The target is bacteriophage lambda head decoration protein D, from Pseudomonas: MKYDIVKQGPRTAAFLLSEGNGQRSREQIILAAGAADLPAGQVLSKTSEGKYVAFEAPAEGATVEVAILYEGRSGDANADRDATGIVRECEVIESLLIGVTDPAKASLAAAGIILR

The starting binder is a nanobody: QVQLQESGGGLVQPGGSLRLSCAASGFTFSDYSMSWVRQAPGEGREWVSYINYFNGNTYYADSVKGRFTIARDNVKNTLYLLMDSLKSDDTAVYYCARGGGGGGLRYLDGPGAVWGQGTQVTVSS

Predicted structure:
Amino acid sequence: MKYDIVKQGPRTAAFLLSEGNGQRSREQIILAAGAADLPAGQVLSKTSEGKYVAFEAPAEGATVEVAILYEGRSGDANADRDATGIVRECEVIESLLIGVTDPAKASLAAAGIILR
Amino acid sequence: QVQLQESGGGLVQPGGSLRLSCAASGFTFSDYSMSWVRQAPGEGREWVSYINYFNGNTYYADSVKGRFTIARDNVKNTLYLLMDSLKSDDTAVYYCARGGGGGGLRYLDGPGAVWGQGTQVTVSS
């Protein structure tokens, strides 16, 4: 018949208002292994190993490479997960982001990600 | 001065209970996820538990699930670990740490990570 799927979580990319030509704001990223579920719109920070985790502020006064998770991922304590991140030069709806703190805002601004 | 200070450790018999506290200062506590990590004598560090700052979800290592509870009080800027059904294998120095990246030890070595000095828990038969 038909597939009726009821989802109550954030929609994929609902936070994204605009981005550069050719989806230049988007990259394939690796989410580091971790037990926590990460929803679409989750602010992420890049570790020294080049994998992304839920945002963790750098040392005071510094910025860190960031991404916004394009599509949600369930937690997996034993495996890294492939994902798409919004990593630069776009406009997003701040109220739809997850984990936006003052340190995160500084890092998002450094990436050219405009909060609206 | 970002600081974390653990307290509440001590000597307890197997099957006993203990509550650890971690007082946080020098940063906006409610903006950060928090973790507990332990290190037994002669062992490496072991991640114990993680609590997410934005949704309050909690996560535990398999070795402590069902026995330990992580909690936070954002008004008092304090992290807790409620430990029940303690075993000799739980003997360790317990550290609170800022961060944790969704659970796991290696996510606590970033430039924003902060560690306390630790509190000793000894479970002795």

The site consists mostly of target loops, around Ala32 to Ala36, Phe55 to Glu60 and Ile98 to Thr101, and all three of the nanobody's CDR loops reach it. Residues are numbered sequentially along each chain, not by an antibody scheme. Every structure and outcome here is computed rather than measured. Each variant is built on, and compared with, the best design so far, called the parent.

Binder Asp31, in CDR1, only grazes target Thr101. Is the D31Y variant expected to bind the target worse?

Prediction: No, better. Tyr31 rests against target Thr101 and Pro103 and hydrogen-bonds to Asp102, while binder Tyr107 gains contacts with target Thr47 and Glu49. The larger ring probably spans a gap that aspartate leaves open. D31Y is carried forward.

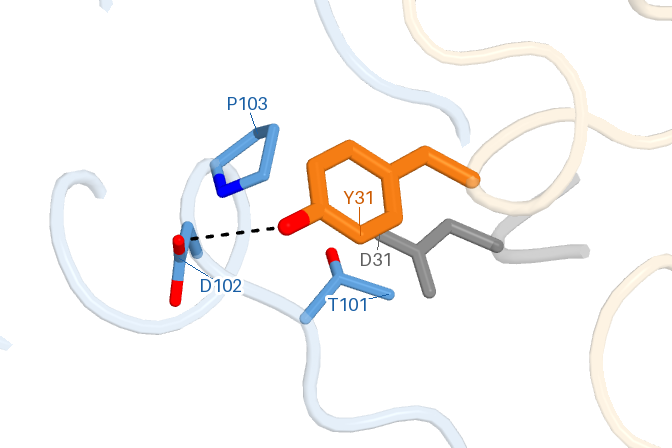
D31Y, with the old side chain in gray, the new one in orange, and target Thr101, Asp102 and Pro103 in blue. Only one of the repeated predictions is pictured each time, with dashes for its possible hydrogen bonds; the text follows the consensus of the predictions, so the two can differ.

Binder Gly101, in CDR3, hydrogen-bonds through its backbone to target Glu56. Should we worry that G101Y might wreck binding?

Prediction: No, modelled binding hardly changes. Tyr101 meets target Ala32, Gly34, Val53 and Ala54 and hydrogen-bonds to Arg81, but binder positions 100 and 101 both lose their backbone bonds to target Glu56. Gains and losses may cancel. The parent stays.

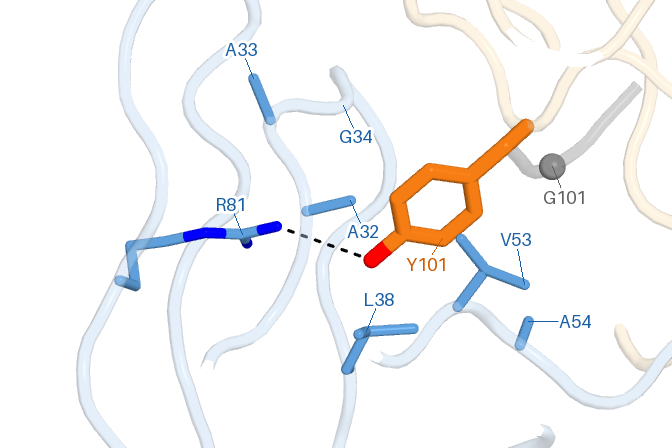
G101Y among target residues including Ala32, Gly34, Val53, Ala54 and Arg81.

Binder Tyr50, in CDR2, has no consistent target contact, and Gly112, in CDR3, brushes target Ala57. Are Y50K and G112V together predicted to strengthen or weaken binding?

Prediction: To weaken it greatly. The binder can no longer be placed reliably, and both edits are dropped. Such sparse contacts do not explain the loss; either edit might disturb the binder's own loop structure.

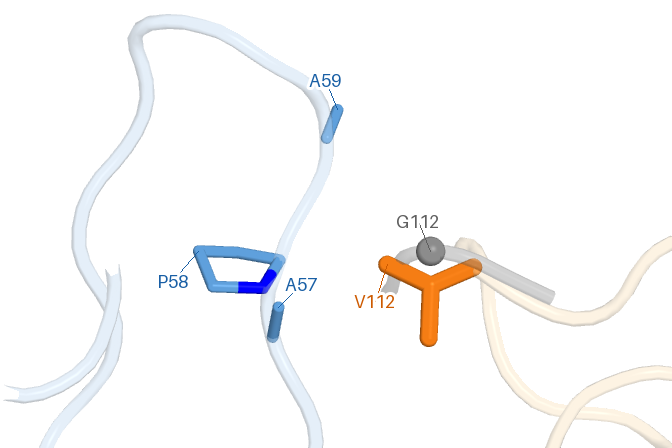
G112V beside target Ala57, Pro58 and Ala59.

Binder Gly99, in CDR3, makes only faint contact with target Glu56. Is the G99P variant expected to bind worse?

Prediction: Yes, far worse, and its placement on the target is uncertain. Proline restricts the backbone and may distort the glycine stretch that bonds to target Glu56. The parent keeps its glycine.

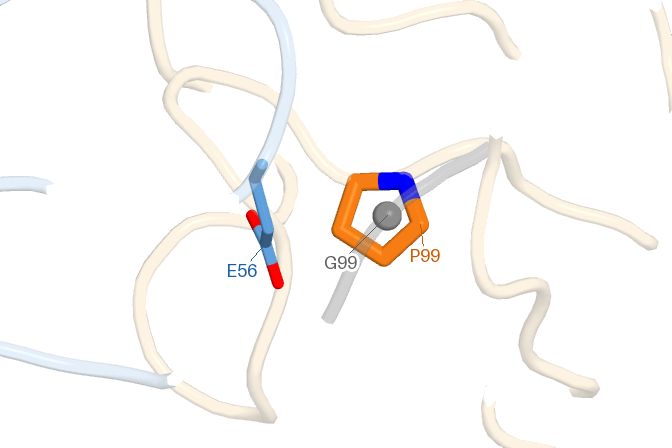
G99P near target Glu56, with the variant laid onto the parent's pose.

Binder Pro111, in CDR3, skims target Pro58 and Ala59. Is there reason to fear that P111Q ruins binding?

Prediction: No, it seems to leave computed binding alone. Gln111 settles against target Pro58, apparently adding too little to matter, and the edit is not kept.

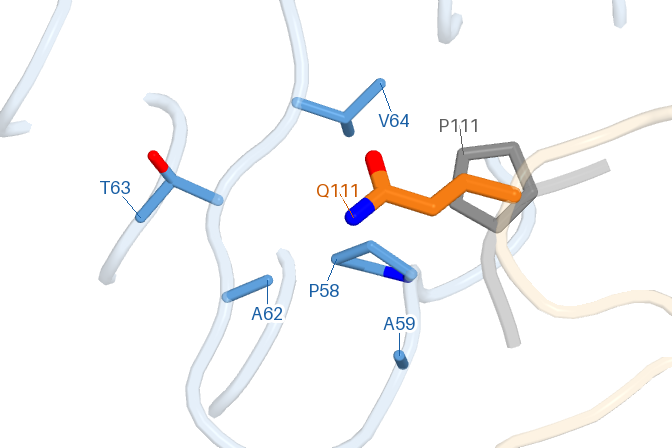
P111Q with target Pro58, Ala59 and Ala62 to Val64.

Binder Ser33, in CDR1, has no regular partner, while Phe54, in CDR2, lies against target Gln42, Ile98 and Gly99. Does S33T with F54Y strengthen or weaken predicted binding?

Prediction: It strengthens it greatly. Thr33 just reaches target Glu56, and Tyr54 adds target Ala54 to the old ring's contacts. Elsewhere, binder Tyr32 hydrogen-bonds to the backbone of target Pro58, binder Tyr53 meets target Phe55, and binder Arg98 forms a salt bridge with target Glu60, although binder Tyr107 loses its bond to target Glu49. This suggests a better overall seating, which neither edit can claim alone. Both join the parent.

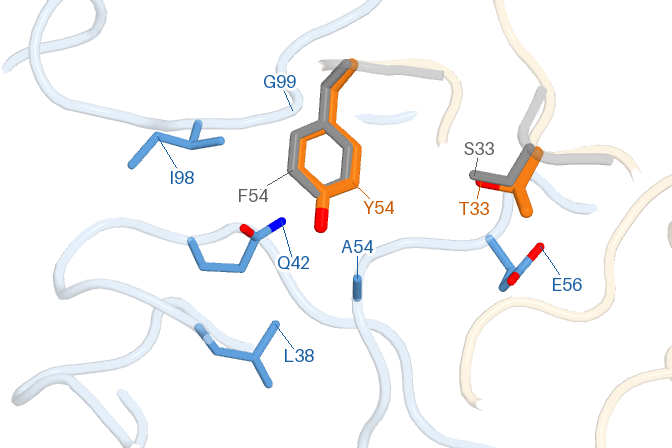
F54Y and S33T with target residues including Gln42, Ala54, Glu56, Ile98 and Gly99.

In this parent, binder Pro111 lightly touches target Ala59. Do we expect the P111E variant to bind worse?

Prediction: No, about equally. Glu111 only brushes target Ala59 and Ala62. With proline, glutamine and glutamate all tolerated, the position seems peripheral. The parent is unchanged.

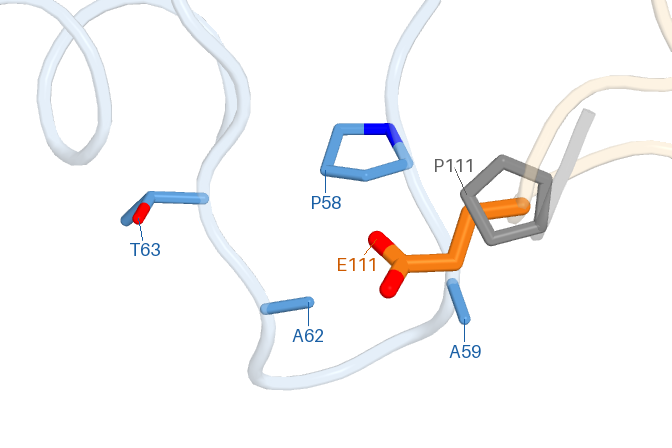
P111E near target Pro58, Ala59, Ala62 and Thr63.

Binder Tyr53, in CDR2, presses on target Phe55, Gly99 and Thr101 and hydrogen-bonds to that glycine's backbone. Binder Arg98, in CDR3, pairs with target Glu60. Should Y53L with R98Q worry us?

Prediction: Yes, binding is predicted to worsen sharply, and no dependable pose emerges. Leucine lacks the ring and hydroxyl, and glutamine lacks the charge; either loss, or both, could be responsible. Neither edit is kept.

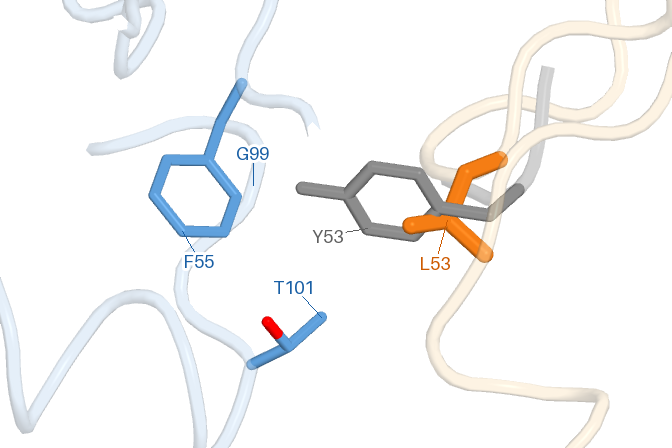
Y53L beside target Phe55, Gly99 and Thr101.

In CDR3, binder Gly100 grazes target Glu56, and binder Arg106 grazes target Ala33 and Glu49. Is G100A with R106N predicted to strengthen or weaken binding?

Prediction: To weaken it greatly. Ala100 still brushes target Glu56, while Asn106 has no lasting contact. Among the losses are binder Gly101's backbone bond to target Glu56 and binder Arg98's salt bridge. An added methyl group might reshape the loop, but the edits cannot be separated. The parent stands.

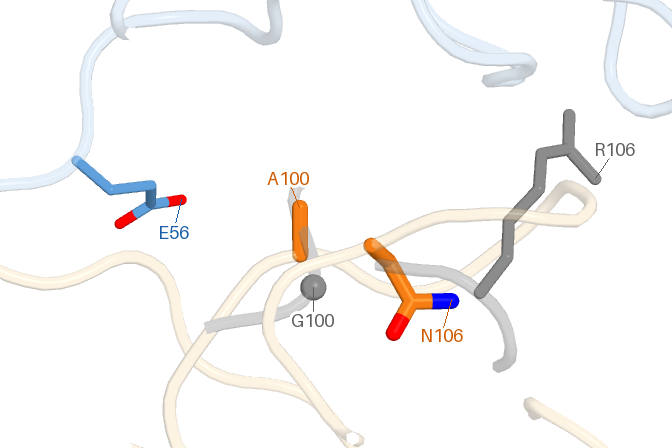
R106N and G100A with target Glu56, the parent laid onto the variant's pose.

Binder Tyr107, in CDR3, covers target Ala32 and Val53 and hydrogen-bonds to the backbone of target Ala33. Is the Y107F variant expected to bind worse?

Prediction: No, about equally. Phe107 loses the hydrogen bond but keeps the packing and adds target Thr47, so the ring probably matters more than the hydroxyl. The parent retains tyrosine.

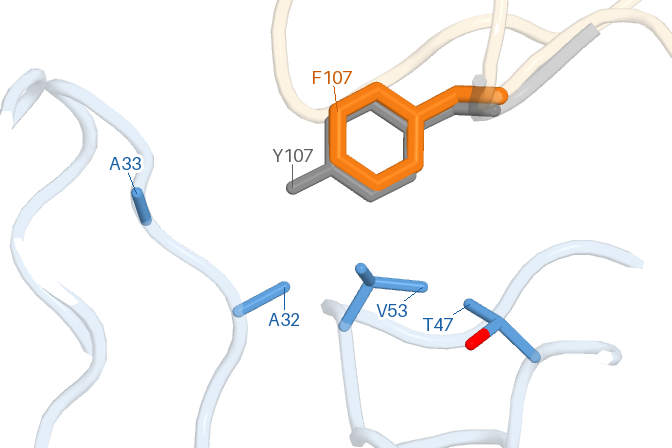
Y107F with target Ala32, Ala33, Thr47 and Val53.

Binder Tyr50 now makes slight contact with target Ala36. Need we worry that Y50F damages binding?

Prediction: Yes, modelled binding worsens. Phe50 has no stable target contact. Binder Tyr32 loses its bond to target Pro58, and binder Tyr53 trades packing on target Phe55 for a bond to its backbone. The hydroxyl of Tyr50 may help position the loops indirectly. The edit is dropped.

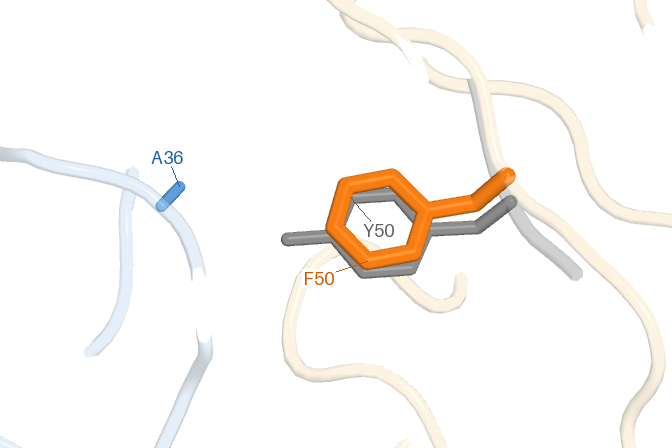
Y50F near target Ala36.

Binder Gly110, in CDR3, has no persistent contact with the target. Is the G110Y variant predicted to strengthen or weaken binding?

Prediction: To strengthen it. Tyr110 lies against target Glu56 and hydrogen-bonds both to it and to the backbone of target Ala57. A ring tipped with a hydroxyl seems well suited to reaching this loop's polar groups. G110Y is carried forward.

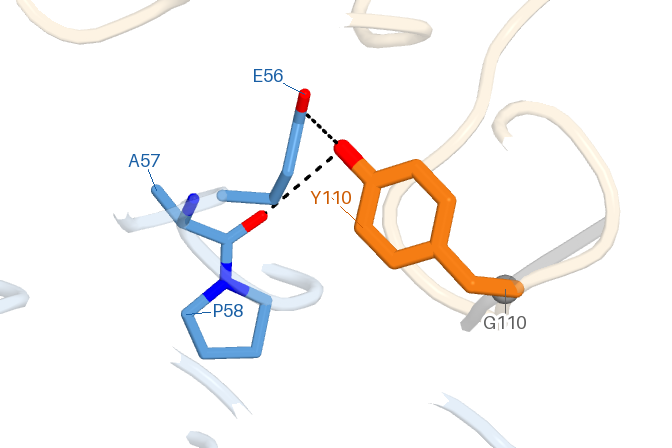
G110Y with target Glu56, Ala57 and Pro58.

Binder Tyr53 still contacts target Phe55, Gly99 and Thr101, with its hydrogen bond intact. Do we expect the Y53H variant to bind worse?

Prediction: Yes, far worse, with no trustworthy placement of the binder. Histidine is aromatic but smaller and more polar, and probably cannot supply both the packing and the bond to target Gly99. That also fits the earlier variant containing Y53L. Tyrosine stays.

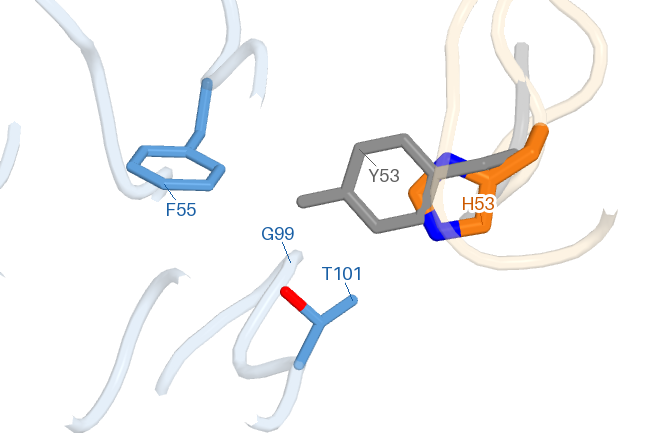
Y53H beside target Phe55, Gly99 and Thr101.

Binder Phe27, in CDR1, only just reaches target Glu60. Should we fear that F27W spoils binding?

Prediction: No, computed binding stays much the same. Trp27 makes the same faint contact, so the larger ring apparently finds nothing more to hold. The edit is not kept.

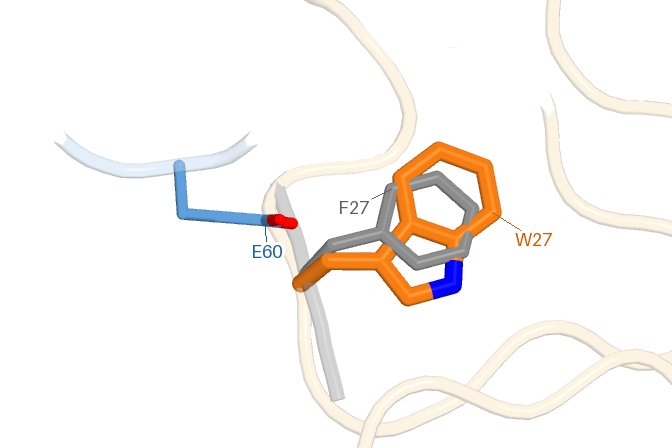
F27W near target Glu60.

Binder Tyr31 rests on target Thr101, Asp102 and Pro103 and hydrogen-bonds to that aspartate. Does Y31N strengthen or weaken predicted binding?

Prediction: It weakens it greatly. Asn31 retains only target Pro103, and binder Tyr110 loses its bond to target Ala57, though binder Tyr54 gains one to target Gln42. A short polar side chain seems unable to cover this patch at the start of a helix. The parent remains.

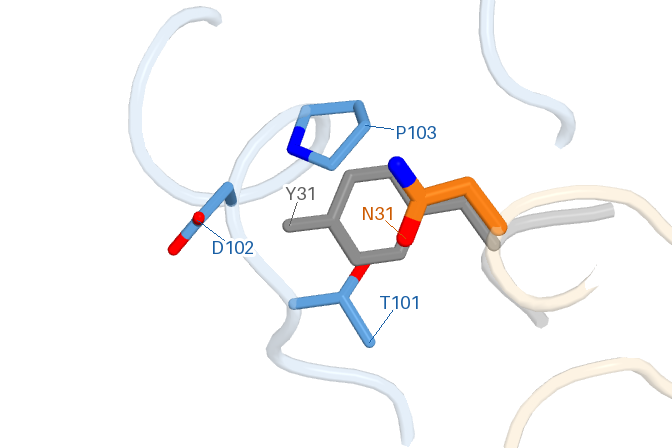
Y31N with target Thr101, Asp102 and Pro103.

Binder Tyr31 holds that same patch, and binder Tyr54 lies against target Gln42, Ala54, Ile98 and Gly99. Is the variant with Y31D and Y54F, restoring both starting residues, expected to bind worse?

Prediction: Yes, far worse. Asp31 keeps only target Thr101, Phe54 loses target Gly99, and binder Tyr32 and Tyr110 lose their bonds to the target backbone. A new salt bridge from binder Arg106 to target Glu49 does not compensate. Earlier variants implicate position 31, where aspartate is short and may be repelled by target Asp102; the share of Y54F is unknown. Both edits are dropped.

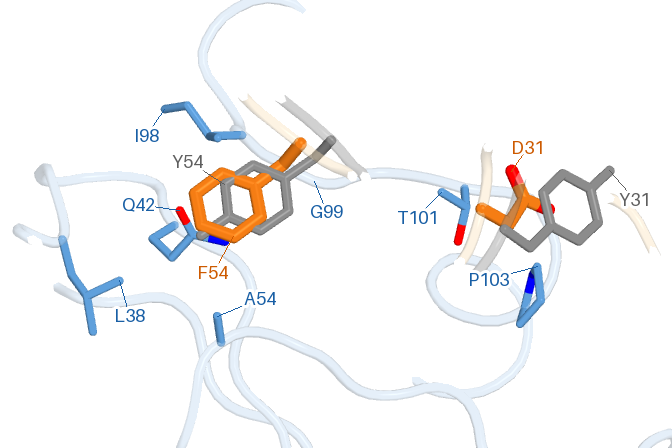
Y54F and Y31D with target residues including Gln42, Ala54, Gly99, Thr101 and Pro103.

The best design carries D31Y, S33T, F54Y and G110Y, has a confidently modelled interface, and is predicted to bind far better than the start: QVQLQESGGGLVQPGGSLRLSCAASGFTFSYYTMSWVRQAPGEGREWVSYINYYNGNTYYADSVKGRFTIARDNVKNTLYLLMDSLKSDDTAVYYCARGGGGGGLRYLDYPGAVWGQGTQVTVSS

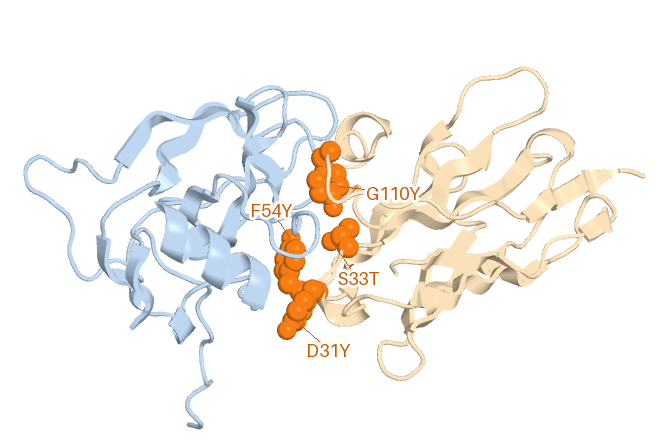
The whole final complex, with the target pale blue, the binder pale orange, and side chains that differ from the start as orange spheres.

What, then, does this target want? The predictions favor tyrosines that spread over its surface, several also offering a hydrogen bond. The clearest cases are binder Tyr31 on target Thr101 to Pro103, binder Tyr53 on target Phe55, Gly99 and Thr101, and binder Tyr110 on target Glu56 and Ala57. Binder Thr33 and Tyr54 are favored as a pair, and Tyr50 is preferred to phenylalanine despite little direct contact. Binder Tyr32 and Tyr59 also line the interface, though neither is tested.

In CDR3, the predictions favor keeping glycines 99 to 101 alongside target Glu56, an aromatic ring at binder position 107, and probably binder Arg98 opposite target Glu60. The edits tried at binder positions 27 and 111 make little difference. The predictions argue against shorter side chains at binder positions 31 and 53, proline at 99, and the pairs Y50K with G112V and G100A with R106N.